A tryptophan on one of the target's helices marks this binding site, which mixes aromatic and aliphatic side chains with a few charged ones. The target is a Nonomuraea protein of the polyketide cyclase/dehydrase and lipid transport family, and the binder is a nanobody. All structures and binding outcomes here are computed, not measured in a laboratory.

Target sequence: MYAYEHALDTTAPAAAVWARYAAVNDWTAWDTGLLQVDLEGPFEVGTEGTMTPAGQHTVRFRIVELVTNELFTDETVVAGMTLRFIHRLTETETGTRVVHRVEITGPGAEQIGPAVTSDVPEAMAALVKLAEES

Starting nanobody: QVQLVESGGGLVQAGDSLRLSCAASGLTFPAYFMGWFRQAPGREREFVASIKRNGTPGYGTDSVKGRFAISRDNAKNTMYLQMNSLKPEDTAVYYCAALRSTYLSSALFYWGQGTQVTVSS

Predicted structure:
């Protein structure tokens, strides 16, 4: 198993950060390699979604954990590996602690893990900047 | 748009060597993690080898390690897999992969169309 975790603090309240997670269709504004992200239902456990990268097949994911303003986890299965993306928010004295965790199981998890997680700190910094500006 | 094109596959005998190439376009190649996966008939696609942007290789199993060597040429946007001492168990379609994370969700795997490697005994 490969596991990676990154944390940062923001002055934004947890609800402001959560609003960015819940606006699934807006994820493409942050990732120009994606043409479309669709959630096939409400933002809750069991709902499936798709991401359409430019020039590639649609990738399916499923929400497997969700507690509003606190936690959501999505899961993808690819090439014999299971990837879980865990997003946790905790209130602090001055705002919110944001923790993103990636867990990968299956053959090759240790080798691909660094690539899957290489942009996590930069993506988190961009996320909290947007949450602070709302 | 991202495109990955494999070449260099073929029919060979046990003990032979092959060199696979993966030509990439539509991405900033030096910024991507690159890898090789393979799929034998009736099996799931499995990890073979990977190469970090700095050239550090990784290998999936001990039987691949020592026989296969992965490399990249960032100036040519090309990744290679040198396969030596081939065995019938190496028979598979070999896929080039480029990998990135999304901001909030799922990893994106960009795949080539694959190149067939067949090793006869």
């Amino acid at each position: 198993m490969y596991a990676y975790e990154h944390a940062l603090d923001t002055t934004a309240p947890a609800a402001a950060v959560w609003a960015r997670y819940a606006a699934v269709n807006d994820w493409t504004a942050w990732d120009t390699g994606l043409l479309q992200v669709d959630l096939e239902g409400p933002f809750e456990v069991g709902t499936e979604g798709t991401m359409t990268p430019a020039g590639q097949h649609t990738v399916r994911f499923r929400i497997v954990e969700l507690v509003t303003n606190e936690l959501f986890t999505d899961e993808t299965v690819v090439a014999g590996m299971t990837l879980r993306f865990i997003h946790r928010l905790t209130e602090t004295e001055t705002g919110t602690r944001v923790v993103h965790r990636v867990e990968i199981t299956g053959p090759g998890a240790e080798q691909i893990g660094p690539a899957v997680t290489s942009d996590v700190p930069e993506a988190m910094a961009a996320l909290v900047k947007l949450a602070e500006e709302s | 748009q991202v495109q990955l094109v494999e070449s260099g596959g073929g029919l060979v005998q046990a003990g032979d060597s092959l060199r696979l190439s993966c030509a990439a376009s539509g991405l900033t190649f030096p910024a991507y993690f690159m890898g090789w996966f393979r799929q034998a008939p009736g099996r799931e696609r499995e990890f073979v080898a990977s190469i970090k942007r700095n050239g550090t290789p990784g290998y999936g199993t001990d039987s691949v390690k020592g026989r296969f060597a992965i490399s990249r040429d960032n100036a040519k946007n090309t990744m290679y897999l040198q396969m030596n001492s081939l065995k019938p168990e190496d028979t598979a379609v070999y896929y080039c992969a480029a990998l990135r994370s999304t901001y909030l969700s799922s990893a994106l795997f960009y795949w080539g169309q694959g190149t067939q490697v067949t090793v006869s005994s």

Numbering is sequential along each chain, without an antibody scheme. Mutations are always in the binder.

## Variant 1

Arg100 forms a salt bridge with target Asp31. Tyr103 meets target Trp30 and Ala123, Ala107 meets target Val116, and Tyr59 grazes target Gln111. Does mutating tyrosine 59 to alanine, arginine 100 to glutamate, tyrosine 103 to threonine and alanine 107 to tryptophan impair binding?

Yes, predicted binding is severely impaired. The complex cannot be modelled reliably. Glutamate may repel target Asp31, but no single mutation can be blamed.

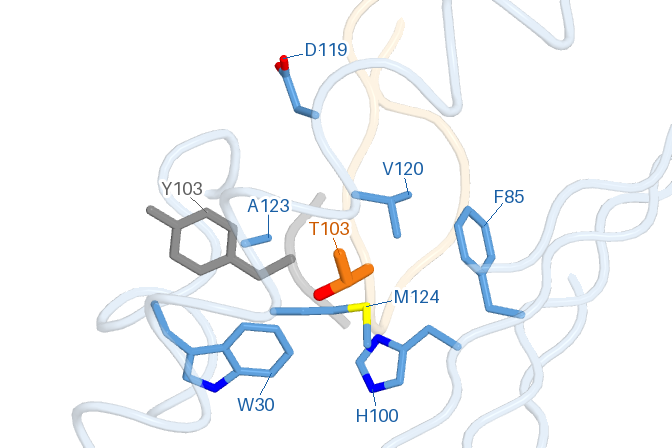
Tyrosine 103 to threonine, with the old side chain gray, the new one orange, and target residues including Trp30 and Ala123 blue. In every panel, a dashed line is a polar contact in that particular model; only those that persist from model to model count as bonds in the text.

## Variant 2

Ser105 hydrogen-bonds to target Asp74 and touches Trp27 and Met51; Tyr110 rests on target Pro53 and Gln56. Do serine 105 to arginine and tyrosine 110 to serine raise, lower or preserve binding?

They lower predicted binding. Arg105 gains a salt bridge with target Asp74, but binder Ser101 and Ser106 lose hydrogen bonds, and Ser110 keeps only target Gln56. The bulky arginine may displace its loop, CDR3, though the lost ring could also matter.

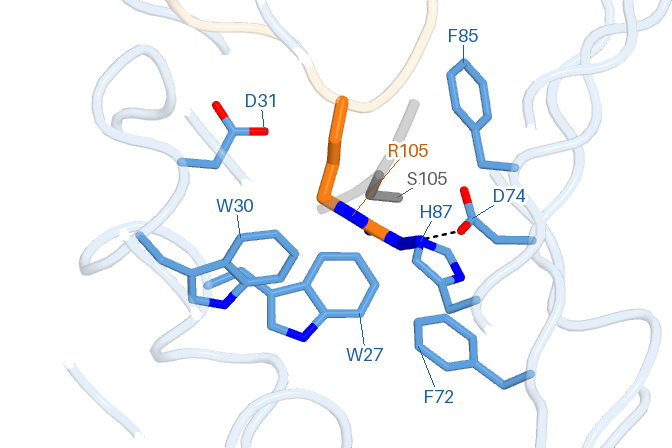
Serine 105 to arginine near target Asp74 and His87, with the old binder laid onto the new pose.

## Variant 3

Leu99 lies against target Ile112 and Ala115, and Ser101 hydrogen-bonds to the backbone of target Val116. Is binding worse or better with leucine 99 to isoleucine and serine 101 to threonine?

Better, in the prediction, and this becomes the working design. Ile99 covers target Ala115 and Val116, while Thr101 keeps the hydrogen bond and adds contact with target Asp119. The two beta-branched side chains may steady the loop against this helix.

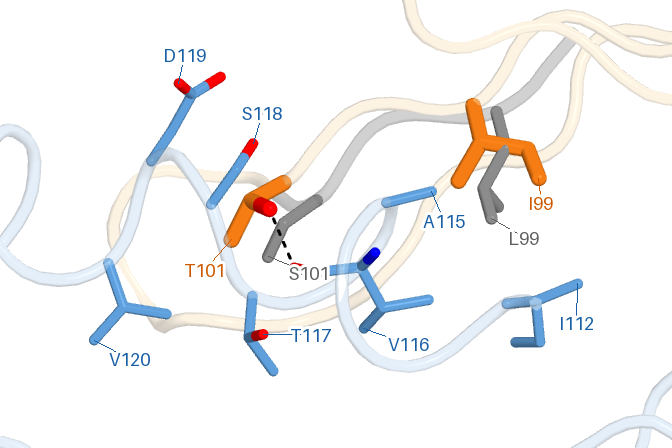
Leucine 99 to isoleucine and serine 101 to threonine beside target Ala115, Val116 and Asp119.

## Variant 4

In the working design, Phe33 touches target Pro114 and Ala115, Tyr103 touches target Trp30, Ser105 hydrogen-bonds to target His100, and Leu108 meets target Leu34, Pro53 and Val59. What is the verdict on phenylalanine 33 to tryptophan, tyrosine 103 to phenylalanine, serine 105 to glycine and leucine 108 to isoleucine?

Beneficial, as modelled, and all four are kept. Phe103 adds target Ala126, Leu127 and Leu130, plus a backbone hydrogen bond to target Asp31. Trp33 keeps the same partners, Gly105 makes little contact, and Ile108 trades target Val59 for Met51. Fuller hydrophobic packing is a plausible cause, though the mutations are not separated here.

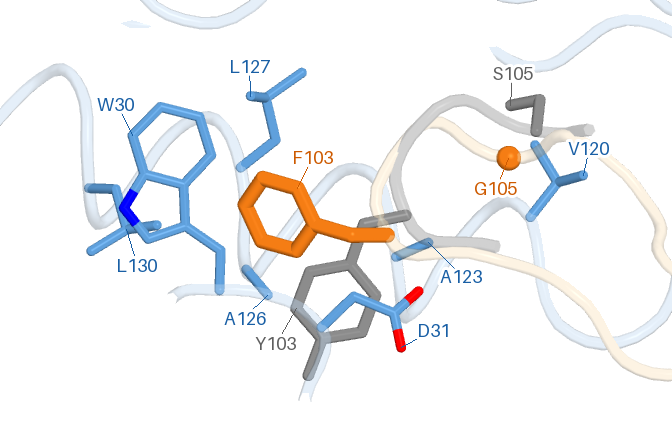
Tyrosine 103 to phenylalanine and serine 105 to glycine near target Trp30, Ala126 and Leu127.

## Variant 5

Ile99 contacts target Ile112, Ala115 and Val116, and Tyr110 contacts target Gln56. Do isoleucine 99 to tyrosine and tyrosine 110 to glutamine impair binding?

Yes, computed binding falls sharply. Gln110 still meets target Gln56, but Tyr99 loses target Val116, and binder Arg53 loses its hydrogen bond to target Ser118. A large ring may fit the helix poorly, although either mutation could be responsible.

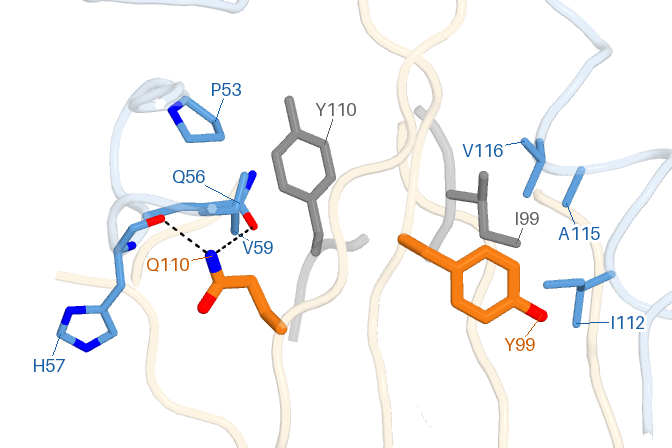
Isoleucine 99 to tyrosine and tyrosine 110 to glutamine, with target Gln56, Ile112 and Val116.

## Variant 6

Phe103 sits among target Trp30, Asp31, Ala126, Leu127 and Leu130, while Phe109 meets target Val78 and Ile112. Do phenylalanine 103 to leucine and phenylalanine 109 to leucine raise, lower or preserve binding?

They greatly lower predicted binding, and no dependable bound arrangement emerges. Leucine is also hydrophobic, so ring size or shape probably matters at one or both positions.

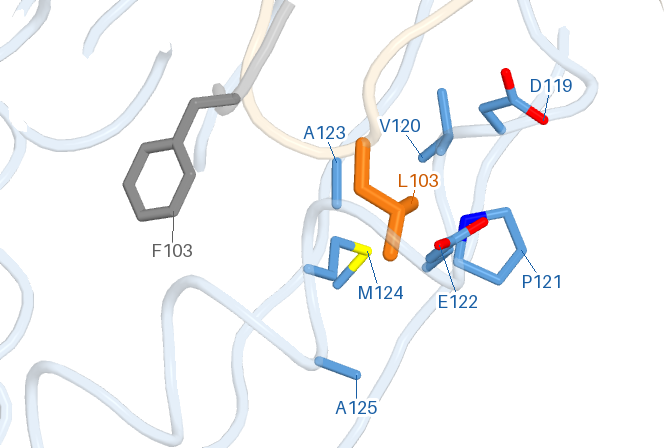
Phenylalanine 103 to leucine, laid onto the earlier design's pose near target Val120 and Ala123.

## Variant 7

Phe103 still occupies its largely nonpolar patch by target Trp30. Is binding worse or better with phenylalanine 103 to tyrosine alone?

Far worse, by prediction. Tyr103 retains target Trp30 and Ala126 but loses Leu127, Leu130 and the backbone bond to Asp31. The patch apparently accommodates a hydroxyl poorly, suggesting that Phe103 contributes to variant 4's gain.

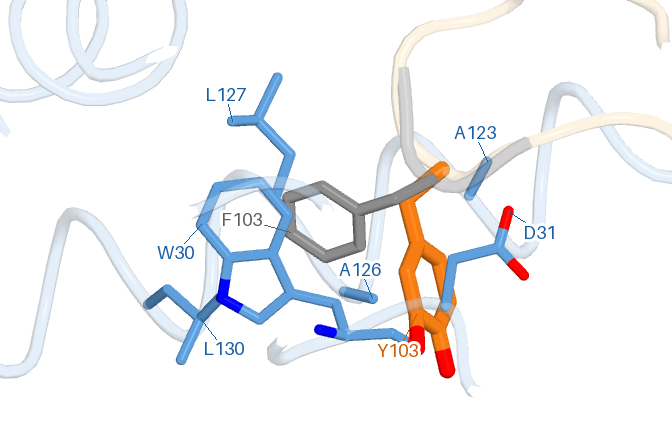
Phenylalanine 103 to tyrosine among target Trp30, Ala126, Leu127 and Leu130.

## Variant 8

Thr102 only brushes target Asp31 and Ala123. Leu104 contacts target Tyr21, Trp27 and Leu127, and its backbone hydrogen-bonds to target His87. What is the verdict on threonine 102 to glycine and leucine 104 to phenylalanine?

Beneficial in the model, so both join the working design. Phe104 exchanges target Tyr21 for Arg20 and Trp30. Gly102 makes little contact, but binder Thr101 gains a hydrogen bond to the backbone of target Asp119, perhaps because glycine lets the loop bend more freely.

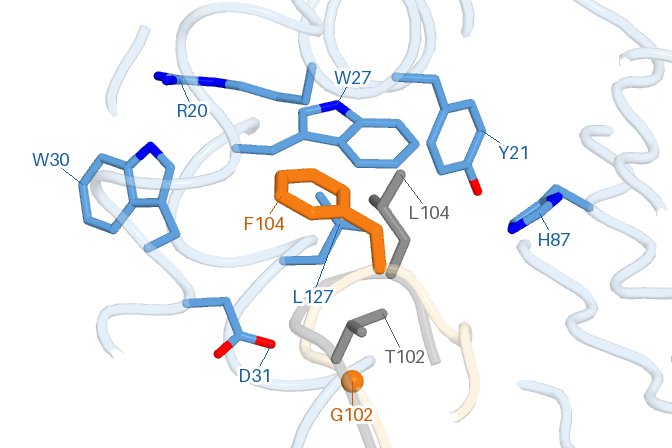
Threonine 102 to glycine and leucine 104 to phenylalanine near target Arg20, Trp27 and Trp30.

## Variant 9

Phe104 now lies against target Arg20, Trp27, Trp30 and Leu127. Does reverting phenylalanine 104 to leucine impair binding?

No, predicted binding is about the same, and the working design keeps Phe104. Leu104 regains target Tyr21 and holds the backbone bond to target His87. Either side chain seems adequate, which points to Gly102 as the likelier source of the previous gain.

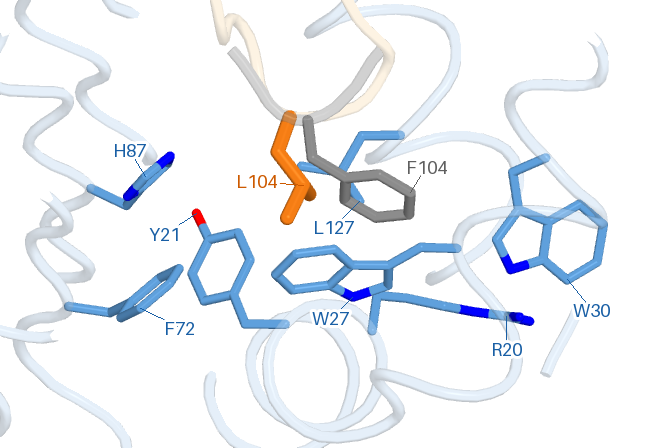
Phenylalanine 104 to leucine among target Tyr21, Trp27 and His87.

## Variant 10

Arg100 pairs its positive charge with target Asp31. Does arginine 100 to glutamine raise, lower or preserve binding?

It lowers expected binding. Neutral Gln100 scarcely reaches the aspartate, so the missing salt bridge is the likely cause.

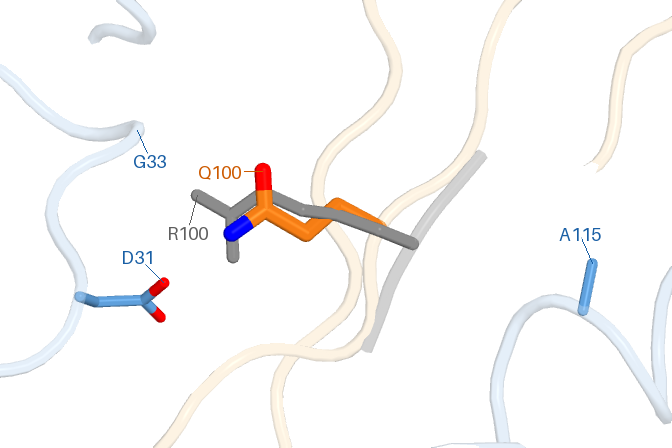
Arginine 100 to glutamine beside target Asp31 and Gly33.

## Variant 11

Thr101 hydrogen-bonds to the target backbone and leans on target Asp119 and Val120; Phe104 sits by target Trp27, Trp30 and Leu127. Is binding worse or better with threonine 101 to serine and phenylalanine 104 to leucine?

Much worse, as computed. Ser101 hydrogen-bonds along the target backbone from Ala115 to Asp119 yet loses Val120, and Leu104 lacks target Trp30 and Leu127. Since leucine alone is tolerated, threonine's methyl group probably matters, at least alongside Leu104. Extra hydrogen bonds need not compensate for lost packing.

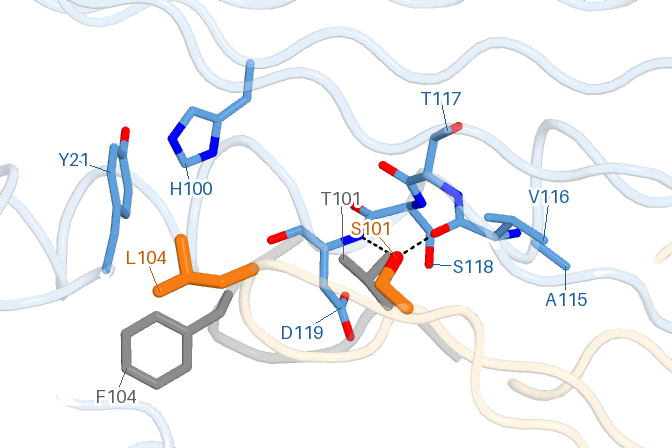
Threonine 101 to serine and phenylalanine 104 to leucine, with target Tyr21, Val116 and Asp119.

## Variant 12

Ser106 makes only glancing contact with target Met51 and Phe85. What is the verdict on serine 106 to asparagine?

Beneficial for predicted binding, and it is carried forward. Asn106 settles against target Phe85, and binder Ile108 picks up target Met51. The longer side chain probably fills space that serine leaves open.

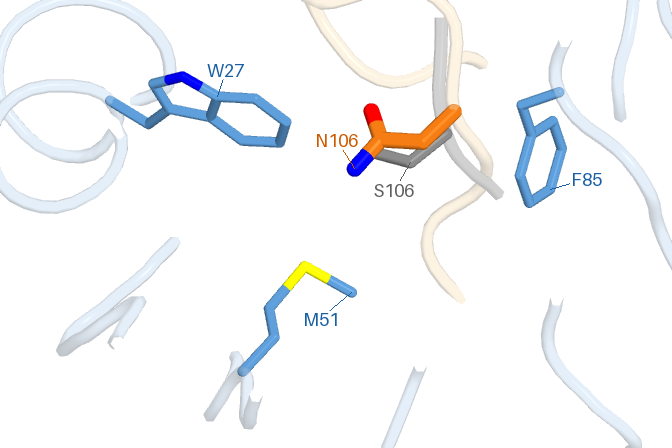
Serine 106 to asparagine near target Trp27, Met51 and Phe85.

## Variant 13

Phe104 touches target Arg20, Trp27, Trp30 and Leu127, while Gly105 skims target strand residues including Phe85 and His87. Do phenylalanine 104 to serine and glycine 105 to glutamate impair binding?

Yes, modelled binding suffers heavily. Ser104 meets only target Val120. Glu105 reaches both tryptophans and hydrogen-bonds to target His87, but sits near the like charge of target Asp74. Repulsion and lost hydrophobic contact may both contribute.

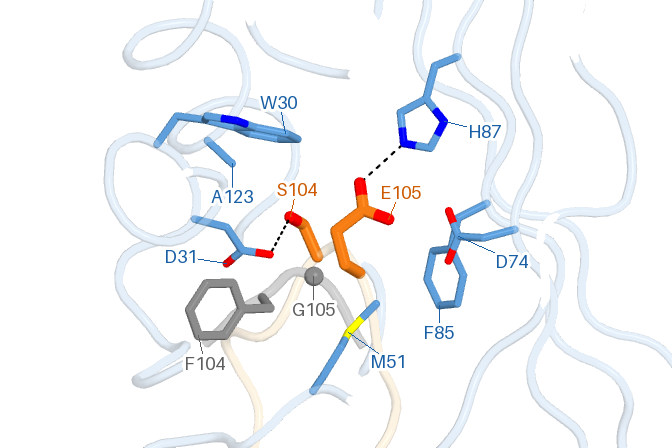
Phenylalanine 104 to serine and glycine 105 to glutamate near target Trp30, Asp74 and His87, with the old binder laid onto the new pose.

## Variant 14

Ser50 grazes target Gln111, Phe103 and Phe104 share target Trp30 and Leu127, and Phe109 contacts target Val78, Leu83 and Ile112. Do serine 50 to phenylalanine, phenylalanine 103 to leucine, phenylalanine 104 to leucine and phenylalanine 109 to tyrosine raise, lower or preserve binding?

They lower predicted binding steeply. Phe50 rests on target Gln111 and Leu104 finds target Tyr21, but Leu103 loses target Ala126 and Leu127, and Tyr109 keeps only target Val78. Thinner packing at 103 and 109 is a plausible, though not isolated, cause.

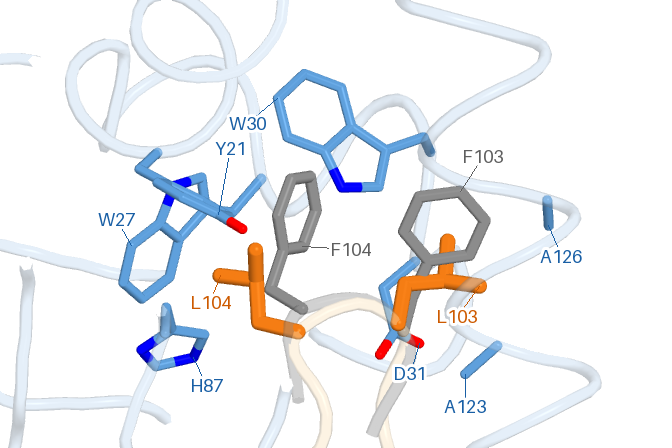
Phenylalanine 103 to leucine and phenylalanine 104 to leucine near target Tyr21, Trp30 and Ala126.

## Variant 15

Trp33 rests on target Ile112 and Ala115, and Lys52 has no lasting target contact. Is binding worse or better with tryptophan 33 to phenylalanine and lysine 52 to serine?

Better, by prediction, and both are kept. Phe33 lies along target Pro114, Ala115 and Ser118, while binder Phe109 loses target Ile112. The smaller ring may suit the helix, but the contacts do not explain any contribution from Ser52.

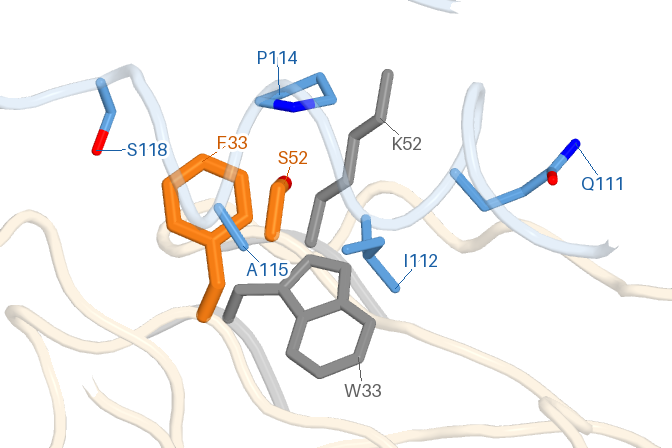
Tryptophan 33 to phenylalanine and lysine 52 to serine, with target Pro114, Ala115 and Ser118.

## What the predictions favor

Variant 15 is the best design overall, with far better predicted binding than the start and a confidently modelled interface.

Its sequence: QVQLVESGGGLVQAGDSLRLSCAASGLTFPAYFMGWFRQAPGREREFVASISRNGTPGYGTDSVKGRFAISRDNAKNTMYLQMNSLKPEDTAVYYCAAIRTGFFGNAIFYWGQGTQVTVSS

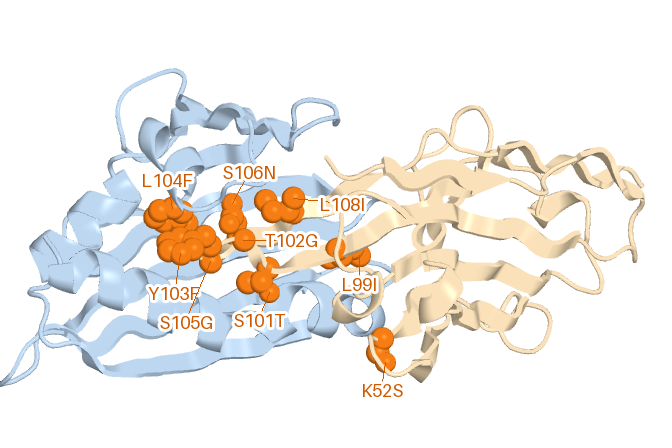
The whole final complex, with the target pale blue, the binder pale orange and side chains that differ from the start as orange spheres.

CDR3 carries most of the modelled interface. The predictions favor phenylalanine at binder position 103, against target Trp30, Ala126 and Leu127, and phenylalanine or leucine at 104, beside target Trp27. They also favor binder Arg100 opposite target Asp31, Thr101 against the helix bearing target Asp119, and Asn106 on target Phe85.

Binder Ile99, Gly102, Gly105, Ile108, Phe33 and Ser52 are favored in combinations, so their individual worth is less certain. Binder Phe109 and Tyr110 appear worth keeping, although neither is mutated alone.

The predictions argue against a hydroxyl on the ring at 103 and against removing the positive charge at 100. Combined mutations also caution against smaller side chains at 103, tyrosine at 99, serine at 101 or 104, and long charged residues at 105, even when they add polar contacts.